The target was BET3, a subunit of the trafficking protein particle (TRAPP) complex. Its site was a mostly helical surface, with hydrophobic residues in the middle, polar and charged residues around them, and a short strand at one edge.

Target sequence: MVSTTQSRSLKAMGEEIWKNKTEKINTELFTLTYGSIVAQLCQDYERDFNKVNDHLYSMGYNIGCRLIEDFLARTALPRCENLVKTSEVLSKCAFKIFLNITPNITNWSHNKDTFSLILDENPLADFVELPMDAMKSLWYSNILCGVLKGSLEMVQLDCDVWFVSDILRGDSQTEIKVKLNRILKDEIPIGED

Starting sequence of the 63-residue minibinder: GFKFPILAAKLFILAMLNDLRGWPHGEETREIVKGLTRDQIEKAKAAGDTKAVRNLEDILANI

Folding the sequences together gives this model.
Amino acid sequence: MVSTTQSRSLKAMGEEIWKNKTEKINTELFTLTYGSIVAQLCQDYERDFNKVNDHLYSMGYNIGCRLIEDFLARTALPRCENLVKTSEVLSKCAFKIFLNITPNITNWSHNKDTFSLILDENPLADFVELPMDAMKSLWYSNILCGVLKGSLEMVQLDCDVWFVSDILRGDSQTEIKVKLNRILKDEIPIGED
Amino acid sequence: GFKFPILAAKLFILAMLNDLRGWPHGEETREIVKGLTRDQIEKAKAAGDTKAVRNLEDILANI
């Protein structure tokens, strides 16, 4: 659970881990690798972008389930009790540690079950211009929604995660929405009963 | 330049390539990524960044 003192320190923790406890490489390898994979999927699905979107989501889900273990080990953070505290951990710590960005949290629903992440920059998309057919229906960075889904599920938050808009598609901003459907029981669903 | 965490890069790259194992263009994509990794190794060598060289060689070995 994120306390007021812990909330003040989340930004400092993310920055400290990024600067001093994370070995880094130039983003070119990651960005170009991702571009190659998206290109392969577009080719293999014969440019059926809905299927590409779904595949990127599924791929991201599997990554997220593994990435959360590294995140929790590195931060020693306790499991968050609610989505509001989770959003602060995501914005100030998780995105900072893994992508060196701090998305803005906004557009909270009245009952606090839904919020938006606004990305001012996206390392996956740094060199990307989409062709016209892809601009209409491809969520180029949909792997991120999958990662969020998998990682949140592993901390017992069953969410829907999707892109609302993306500057790669000609929109005015890049926005991911997160909606909590339910909190899962305190049993580990995979590999344990 | 902008930088990316080596552990996240290794996890993402290897997980993405493994997910595509057996797909029609999966081996071609794997070879492209090996080439990209080799290019980054040469850039790191030219810059004298021996730590980056070792980290990239580890990624390449696992592709």

In the starting model, a short binder strand paired with the target strand at Ile25. The binder's first helix lay across target Phe30, Ile37, Met59 and Ile63, the following loop reached target Asp44, and the second helix ran beside target Leu29 and Thr33. All structures and effects on binding were computed, not measured, and may be mistaken. Each mutant was compared with its parent, the best design up to that point.

## Trp23 to Val

Mutating Trp23 to Val, in the loop after the first helix, was predicted to worsen binding. The indole had rested against target Asp44, Tyr45 and His55, whereas valine only grazed target Gln40, Asp44 and His55. A short, nonpolar side chain probably could neither cover this patch nor hydrogen-bond to it.

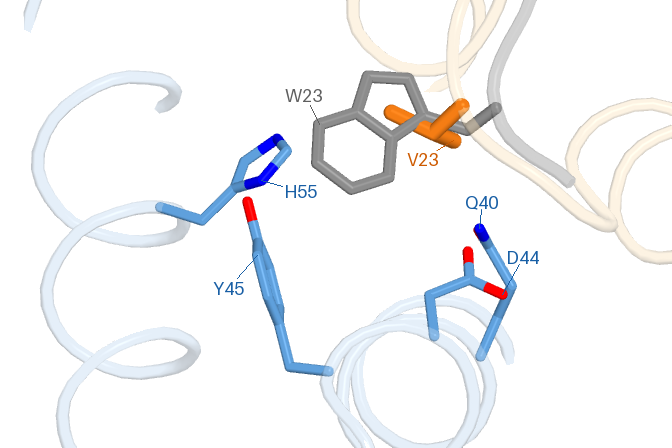
Trp23 to Val near target Asp44, Tyr45 and His55, with the old side chain gray, the new one orange and target residues blue. Each close-up shows one of several predicted models, with close polar atoms joined by dashes; some don't hold up in repeat predictions, and the text doesn't count them.

## Ile6 to His and Leu17 to Ala

A mutant combining Ile6 to His and Leu17 to Ala, both in the first helix, was predicted to bind far worse. His6 kept the backbone hydrogen bond to target Glu23 but lost isoleucine's contact with target Ile25. Ala17 gave up a marginal contact with target Ile37, and binder Phe12 shifted from target Leu67 and Val147 toward Ile143. The helix may have seated less well, though neither mutation was tested alone.

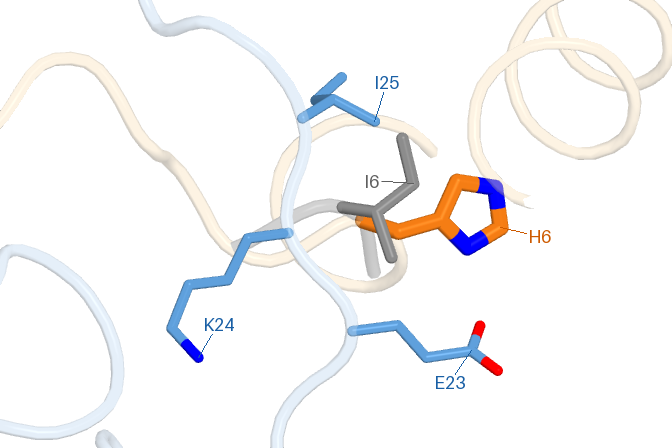
Ile6 to His, with target Glu23, Lys24 and Ile25.

## Leu20 to Lys

Predicted binding was far worse when Leu20, late in the first helix, was changed to Lys. Leucine had nestled among target Ile37, Gln40 and Met59. The mutant could not be placed reliably on the target, so its contacts were unknown, but burying a charge in this largely hydrophobic spot would probably be costly.

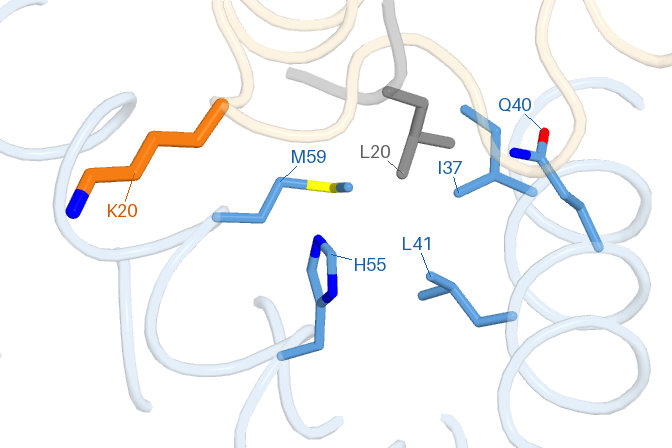
Leu20 to Lys, laid onto the parent's pose, with target Ile37, Gln40 and Met59.

## Leu11 to Trp

The first-helix mutant Leu11 to Trp was predicted to bind worse. Leucine had touched target Arg66 and Leu67, while tryptophan retained only Arg66, and neighboring binder Phe12 also parted from target Leu67. The bulky ring apparently fitted less well against that target helix.

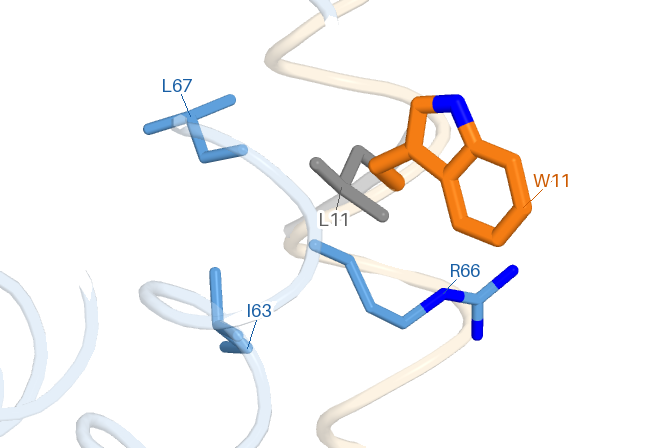
Leu11 to Trp beside target Ile63, Arg66 and Leu67.

## Asp19 to Met

Changing Asp19 to Met, near the end of the first helix, also worsened predicted binding. Aspartate had hydrogen-bonded to target His55 and lain against target Met59. Methionine reached target Met59, Asn62 and Ile63 but lacked the hydrogen bond, suggesting that wider packing did not repay the loss of a specific polar partner.

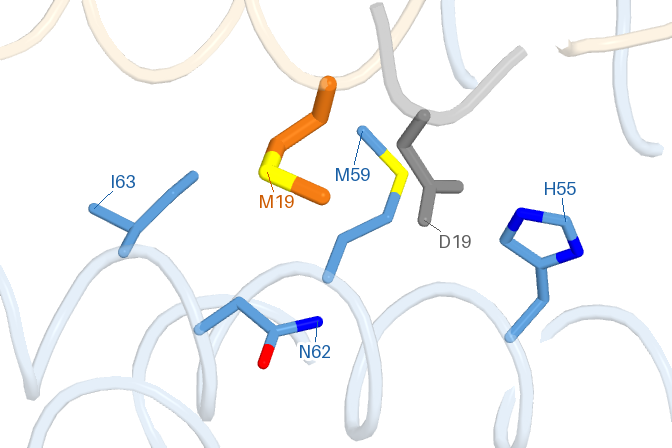
Asp19 to Met, with target His55, Met59, Asn62 and Ile63.

## Ala8 to Leu and Asp19 to Tyr

Together, Ala8 to Leu and Asp19 to Tyr gave a mutant predicted to bind far worse. Leu8 kept contact with target Phe98 and added Leu67, while Tyr19 lay against target His55 and Met59 without the hydrogen bond. Binder Leu11 lost target Arg66 and Leu67, and binder Ile13 lost target Thr33. Crowding along the first helix and the missing bond were both plausible causes. The starting design remained the parent.

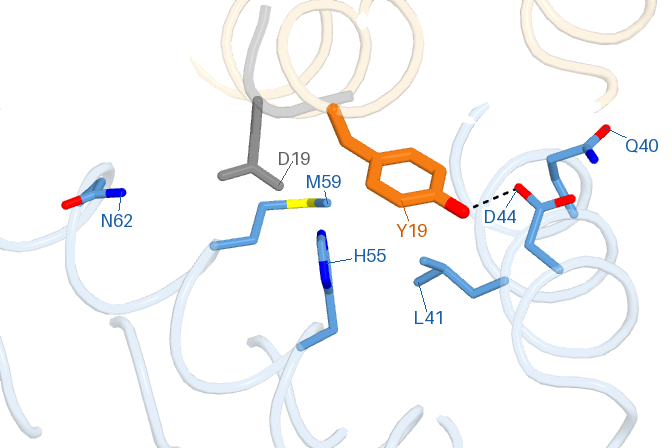
Asp19 to Tyr, with target residues including His55, Met59 and Asn62.

## Phe2 to Lys and Leu7 to Tyr

With Phe2 to Lys in the N-terminal loop and Leu7 to Tyr in the first helix, the design was predicted to bind far better. Lys2 kept the backbone hydrogen bond to target Thr27 and traded packing against target Thr27 and Pro123 for a salt bridge to Glu121. Leu7 had hardly reached the target, whereas Tyr7 hydrogen-bonded to target Asp70 and met Arg74 and Phe98. Each new side chain thus found an acidic partner, and either or both may have supplied the gain. This mutant became the parent.

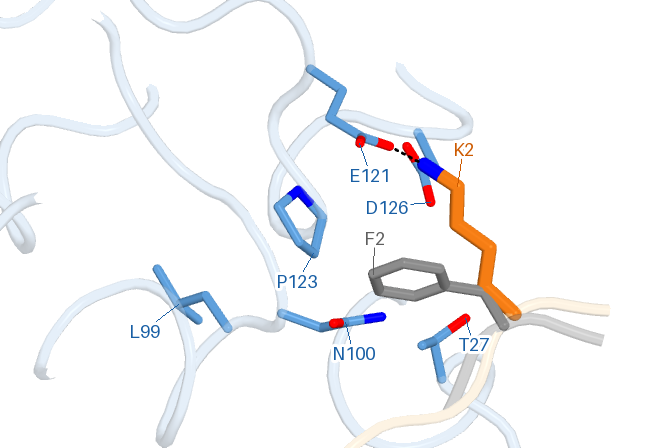
Phe2 to Lys near target Thr27, Glu121, Pro123 and Asp126.

## Trp23 to Asn

The loop mutation Trp23 to Asn left predicted binding about the same. Broad contact with target Asp44, Tyr45 and His55 gave way to a hydrogen bond with Asp44. That bond, unavailable to a valine side chain, may have compensated for the missing ring. The parent kept Trp23.

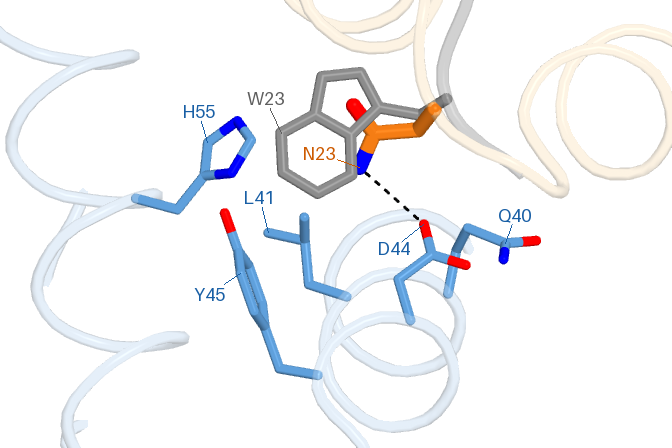
Trp23 to Asn, with target Asp44, Tyr45 and His55.

## Phe4 to Met

In the binder's strand, Phe4 to Met produced a mutant predicted to bind better. Methionine preserved the backbone pairing with target Ile25 and the contacts with target Thr27 and Phe30, but not the one with Leu99. The contacts alone did not explain the gain, although a flexible side chain might settle more easily here. Met4 was carried forward.

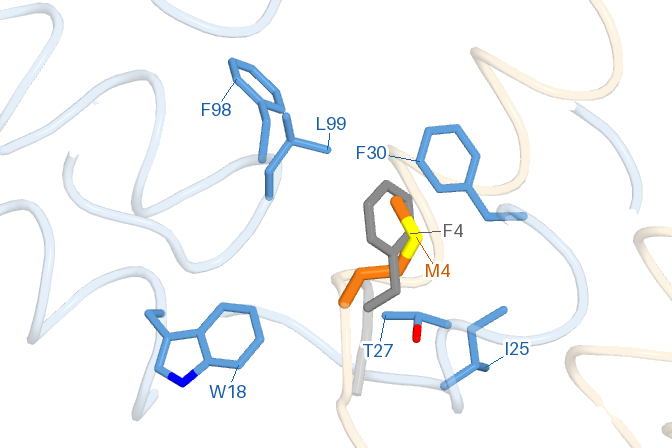
Phe4 to Met among target Ile25, Thr27, Phe30 and Leu99.

## Ala15 to Leu

Ala15 to Leu, midway along the first helix, made little difference to predicted binding. Both residues touched target Ile63, and leucine also extended to target Arg66. There seemed to be room for a larger side chain but no reward for it, and Ala15 was retained.

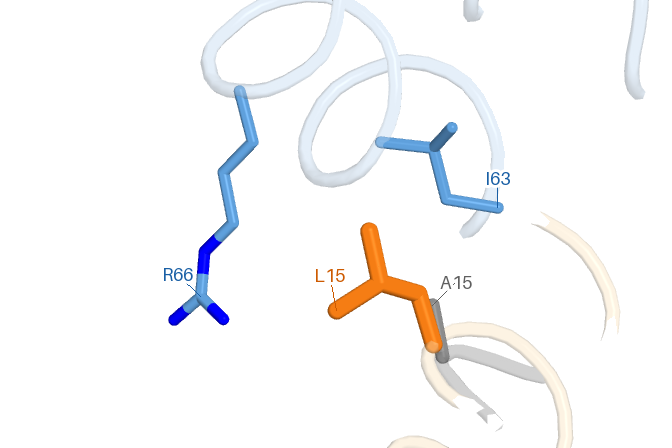
Ala15 to Leu beside target Ile63 and Arg66.

## Thr37 to Ser

The second-helix mutant Thr37 to Ser was predicted to bind about as well as the parent. Serine maintained the contact with target Leu29, so threonine's methyl group probably contributed little. The mutation was not adopted.

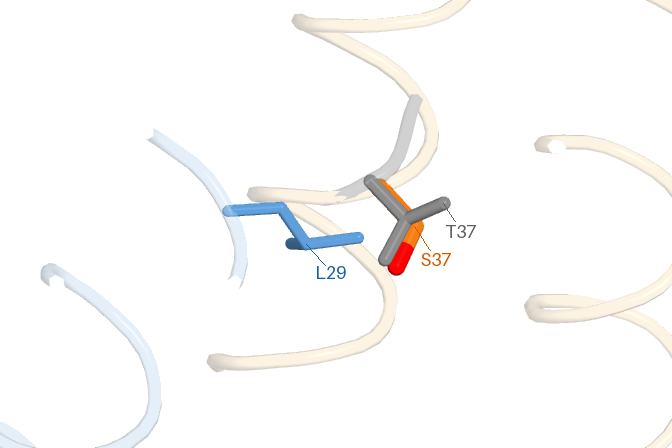
Thr37 to Ser next to target Leu29.

## Met4 to Arg

When strand residue Met4 was mutated to Arg, predicted binding became far worse. Arginine made no lasting contact with the target, losing both the backbone bond to target Ile25 and the packing against Thr27 and Phe30. Binder Asn55 also lost its hydrogen bond to target Glu23. A charge in this hydrophobic niche probably disrupted the strand pairing.

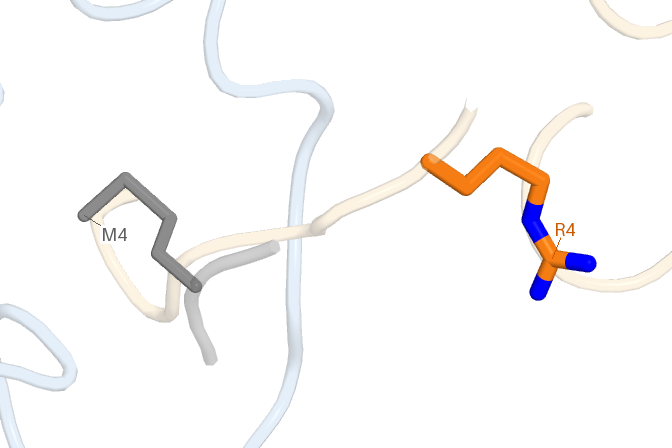
Met4 to Arg, with the parent laid onto the mutant's pose and no target residues drawn.

## Ile6 to Asn

Predicted binding was essentially unchanged by Ile6 to Asn, at the start of the first helix. Asparagine preserved the backbone bond to target Glu23 and, unlike the earlier histidine, stayed in contact with target Ile25. A hydrophobic side chain therefore appeared unnecessary here. Ile6 stayed in the parent.

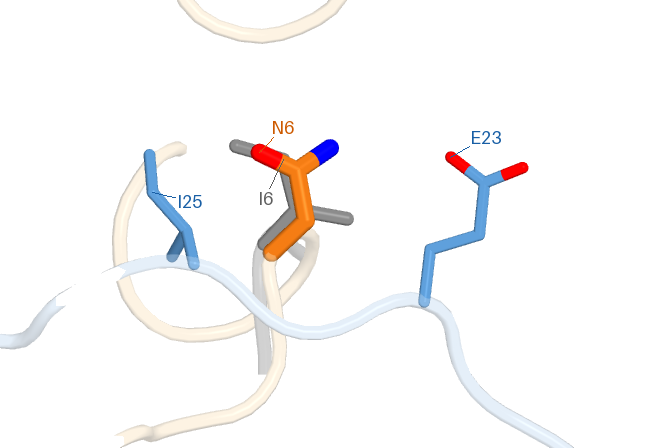
Ile6 to Asn, with target Glu23 and Ile25.

## Lys2 to Asn and Lys43 to Gln

Pairing Lys2 to Asn with Lys43 to Gln, in the N-terminal loop and second helix respectively, left predicted binding roughly level. Asn2 held the backbone bond to target Thr27 but lost the salt bridge to target Glu121. Gln43 only brushed target Glu28, formerly the lysine's salt-bridge partner. These peripheral charge pairs seemed dispensable, which hinted, without proving it, that Tyr7 had mattered more than the Lys2 charge in the earlier gain. Both lysines were kept.

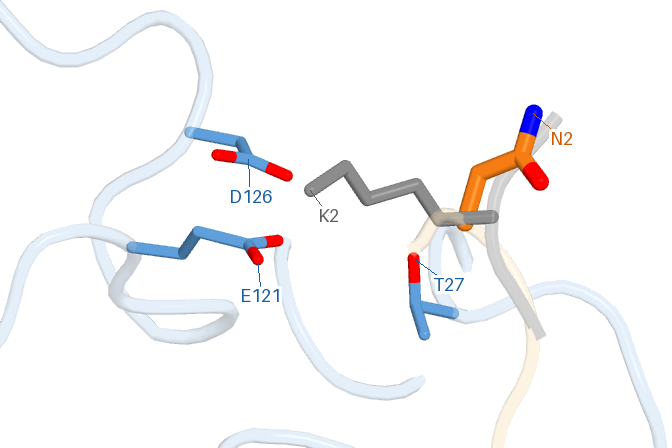
Lys2 to Asn near target Thr27, Glu121 and Asp126.

## Met4 to Ile

The Met4 to Ile mutant was predicted to bind much like its parent. Isoleucine reproduced the strand pairing with target Ile25 and the contacts with target Thr27 and Phe30, consistent with a niche that suits aliphatic side chains of different shapes. Methionine remained in place.

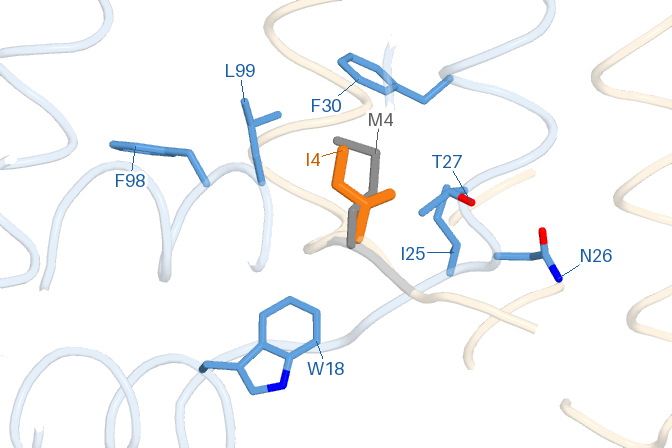
Met4 to Ile among target Ile25, Thr27 and Phe30.

## Met4 to Phe and Pro5 to Phe

A double mutant in the strand, Met4 to Phe with Pro5 to Phe, was predicted to bind worse. Phe4 added contacts with target Phe98 and Leu99. Pro5 had touched target Trp18 and Thr22, whereas Phe5 left Trp18 and spread onto target Arg74, Ile97 and Phe98, while binder Tyr7 lost contact with that arginine. Phenylalanine had already fared worse than methionine at position 4, so the reversion may explain the decline, leaving the effect of Phe5 uncertain.

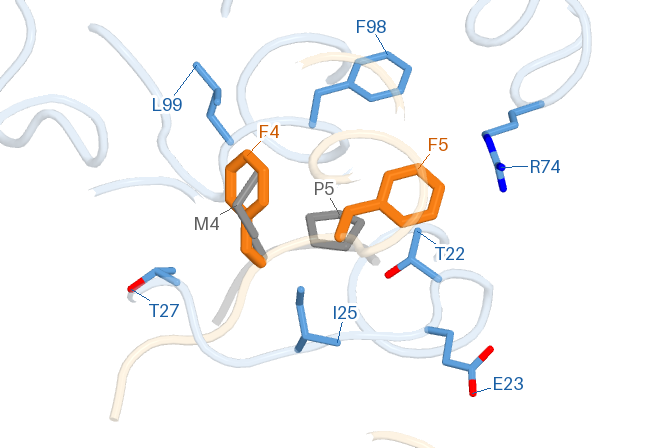
Met4 to Phe and Pro5 to Phe, with target Thr22, Arg74, Phe98 and Leu99.

## Pro5 to Ser

Mutating Pro5 to Ser in the strand gave a design predicted to bind better. Proline's contacts with target Trp18 and Thr22 were replaced by packing and a backbone-to-backbone hydrogen bond with target Phe98. Serine has the backbone NH and conformational freedom that proline lacks, which probably allowed this bond. Binder Met4, Tyr7 and Leu11 gained contacts with target Leu99, Leu67 and Ile63, respectively, although some peripheral contacts, including the salt bridge to target Glu121, were lost. This mutant became the parent.

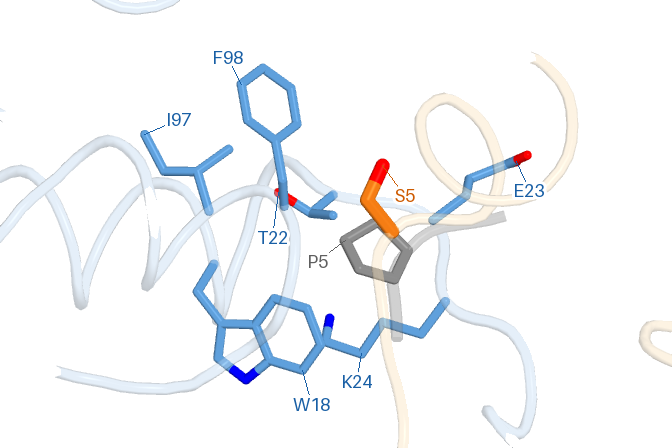
Pro5 to Ser near target Trp18, Thr22 and Phe98.

## Trp23 to Arg

Trp23 to Arg had no clear effect on predicted binding. From the loop, arginine formed a salt bridge with target Asp44 and stayed against target His55, but did not retain tryptophan's contact with Tyr45. As with asparagine, a polar link appeared to substitute for aromatic packing. The mutation was not carried forward.

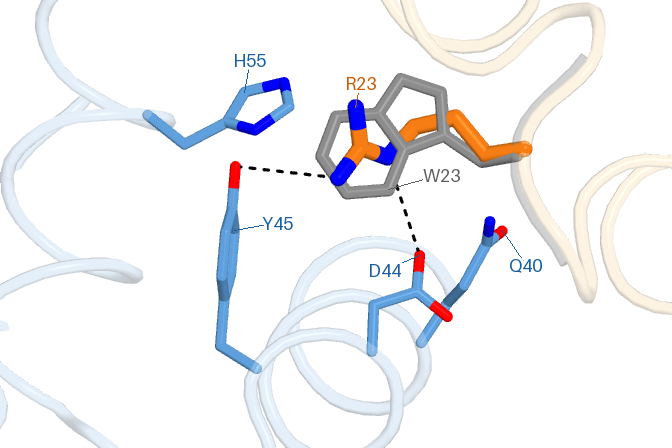
Trp23 to Arg, with target Asp44, Tyr45 and His55.

## The best design and the target's preferences

The best design carried Phe2 to Lys, Phe4 to Met, Pro5 to Ser and Leu7 to Tyr. It was predicted to bind far better than the starting design, with a confidently modelled interface.

Final sequence: GKKMSIYAAKLFILAMLNDLRGWPHGEETREIVKGLTRDQIEKAKAAGDTKAVRNLEDILANI

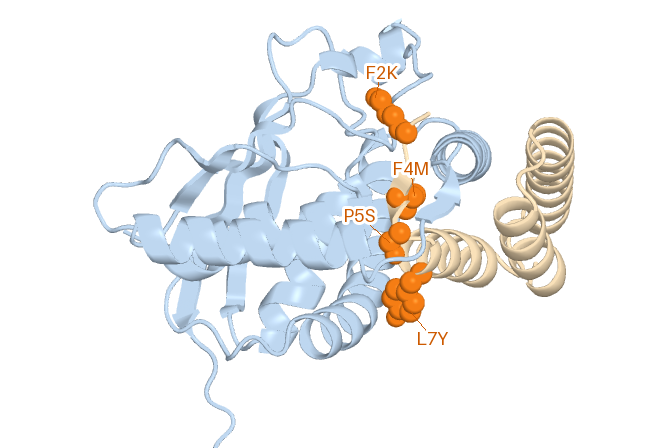
The final complex, with the target pale blue, the binder pale orange and side chains that differ from the start as orange spheres.

The predictions favored a binder whose N-terminal backbone hydrogen-bonded to target Glu23, Ile25, Thr27 and Phe98. In that segment, position 4 did best with Met or Ile, less well with Phe and far worse with Arg, and position 5 preferred Ser to Pro. Lys2 and Tyr7 were favored as a pair, although their partners varied: in the final model, Lys2 paired with target Asp126, and Tyr7 lay against target Leu67 and Asp70.

The modelled hydrophobic core rested on binder Leu11, Phe12, Ile13, Met16 and Leu20, of which only the leucines were varied. The predictions favored keeping both, along with Asp19 for its hydrogen bond to target His55. They argued against lysine at position 20, a bulky ring at 11, and enlarging 8 and 19 together. Position 23 accepted Trp, Asn or Arg, each of which engaged target Asp44, but fared worse with Val. Asn6, Leu15, Ser37 and removal of the salt bridges at binder positions 2 and 43 were tolerated without benefit. Overall, the predictions favored backbone pairing and well-fitted side chains over added bulk.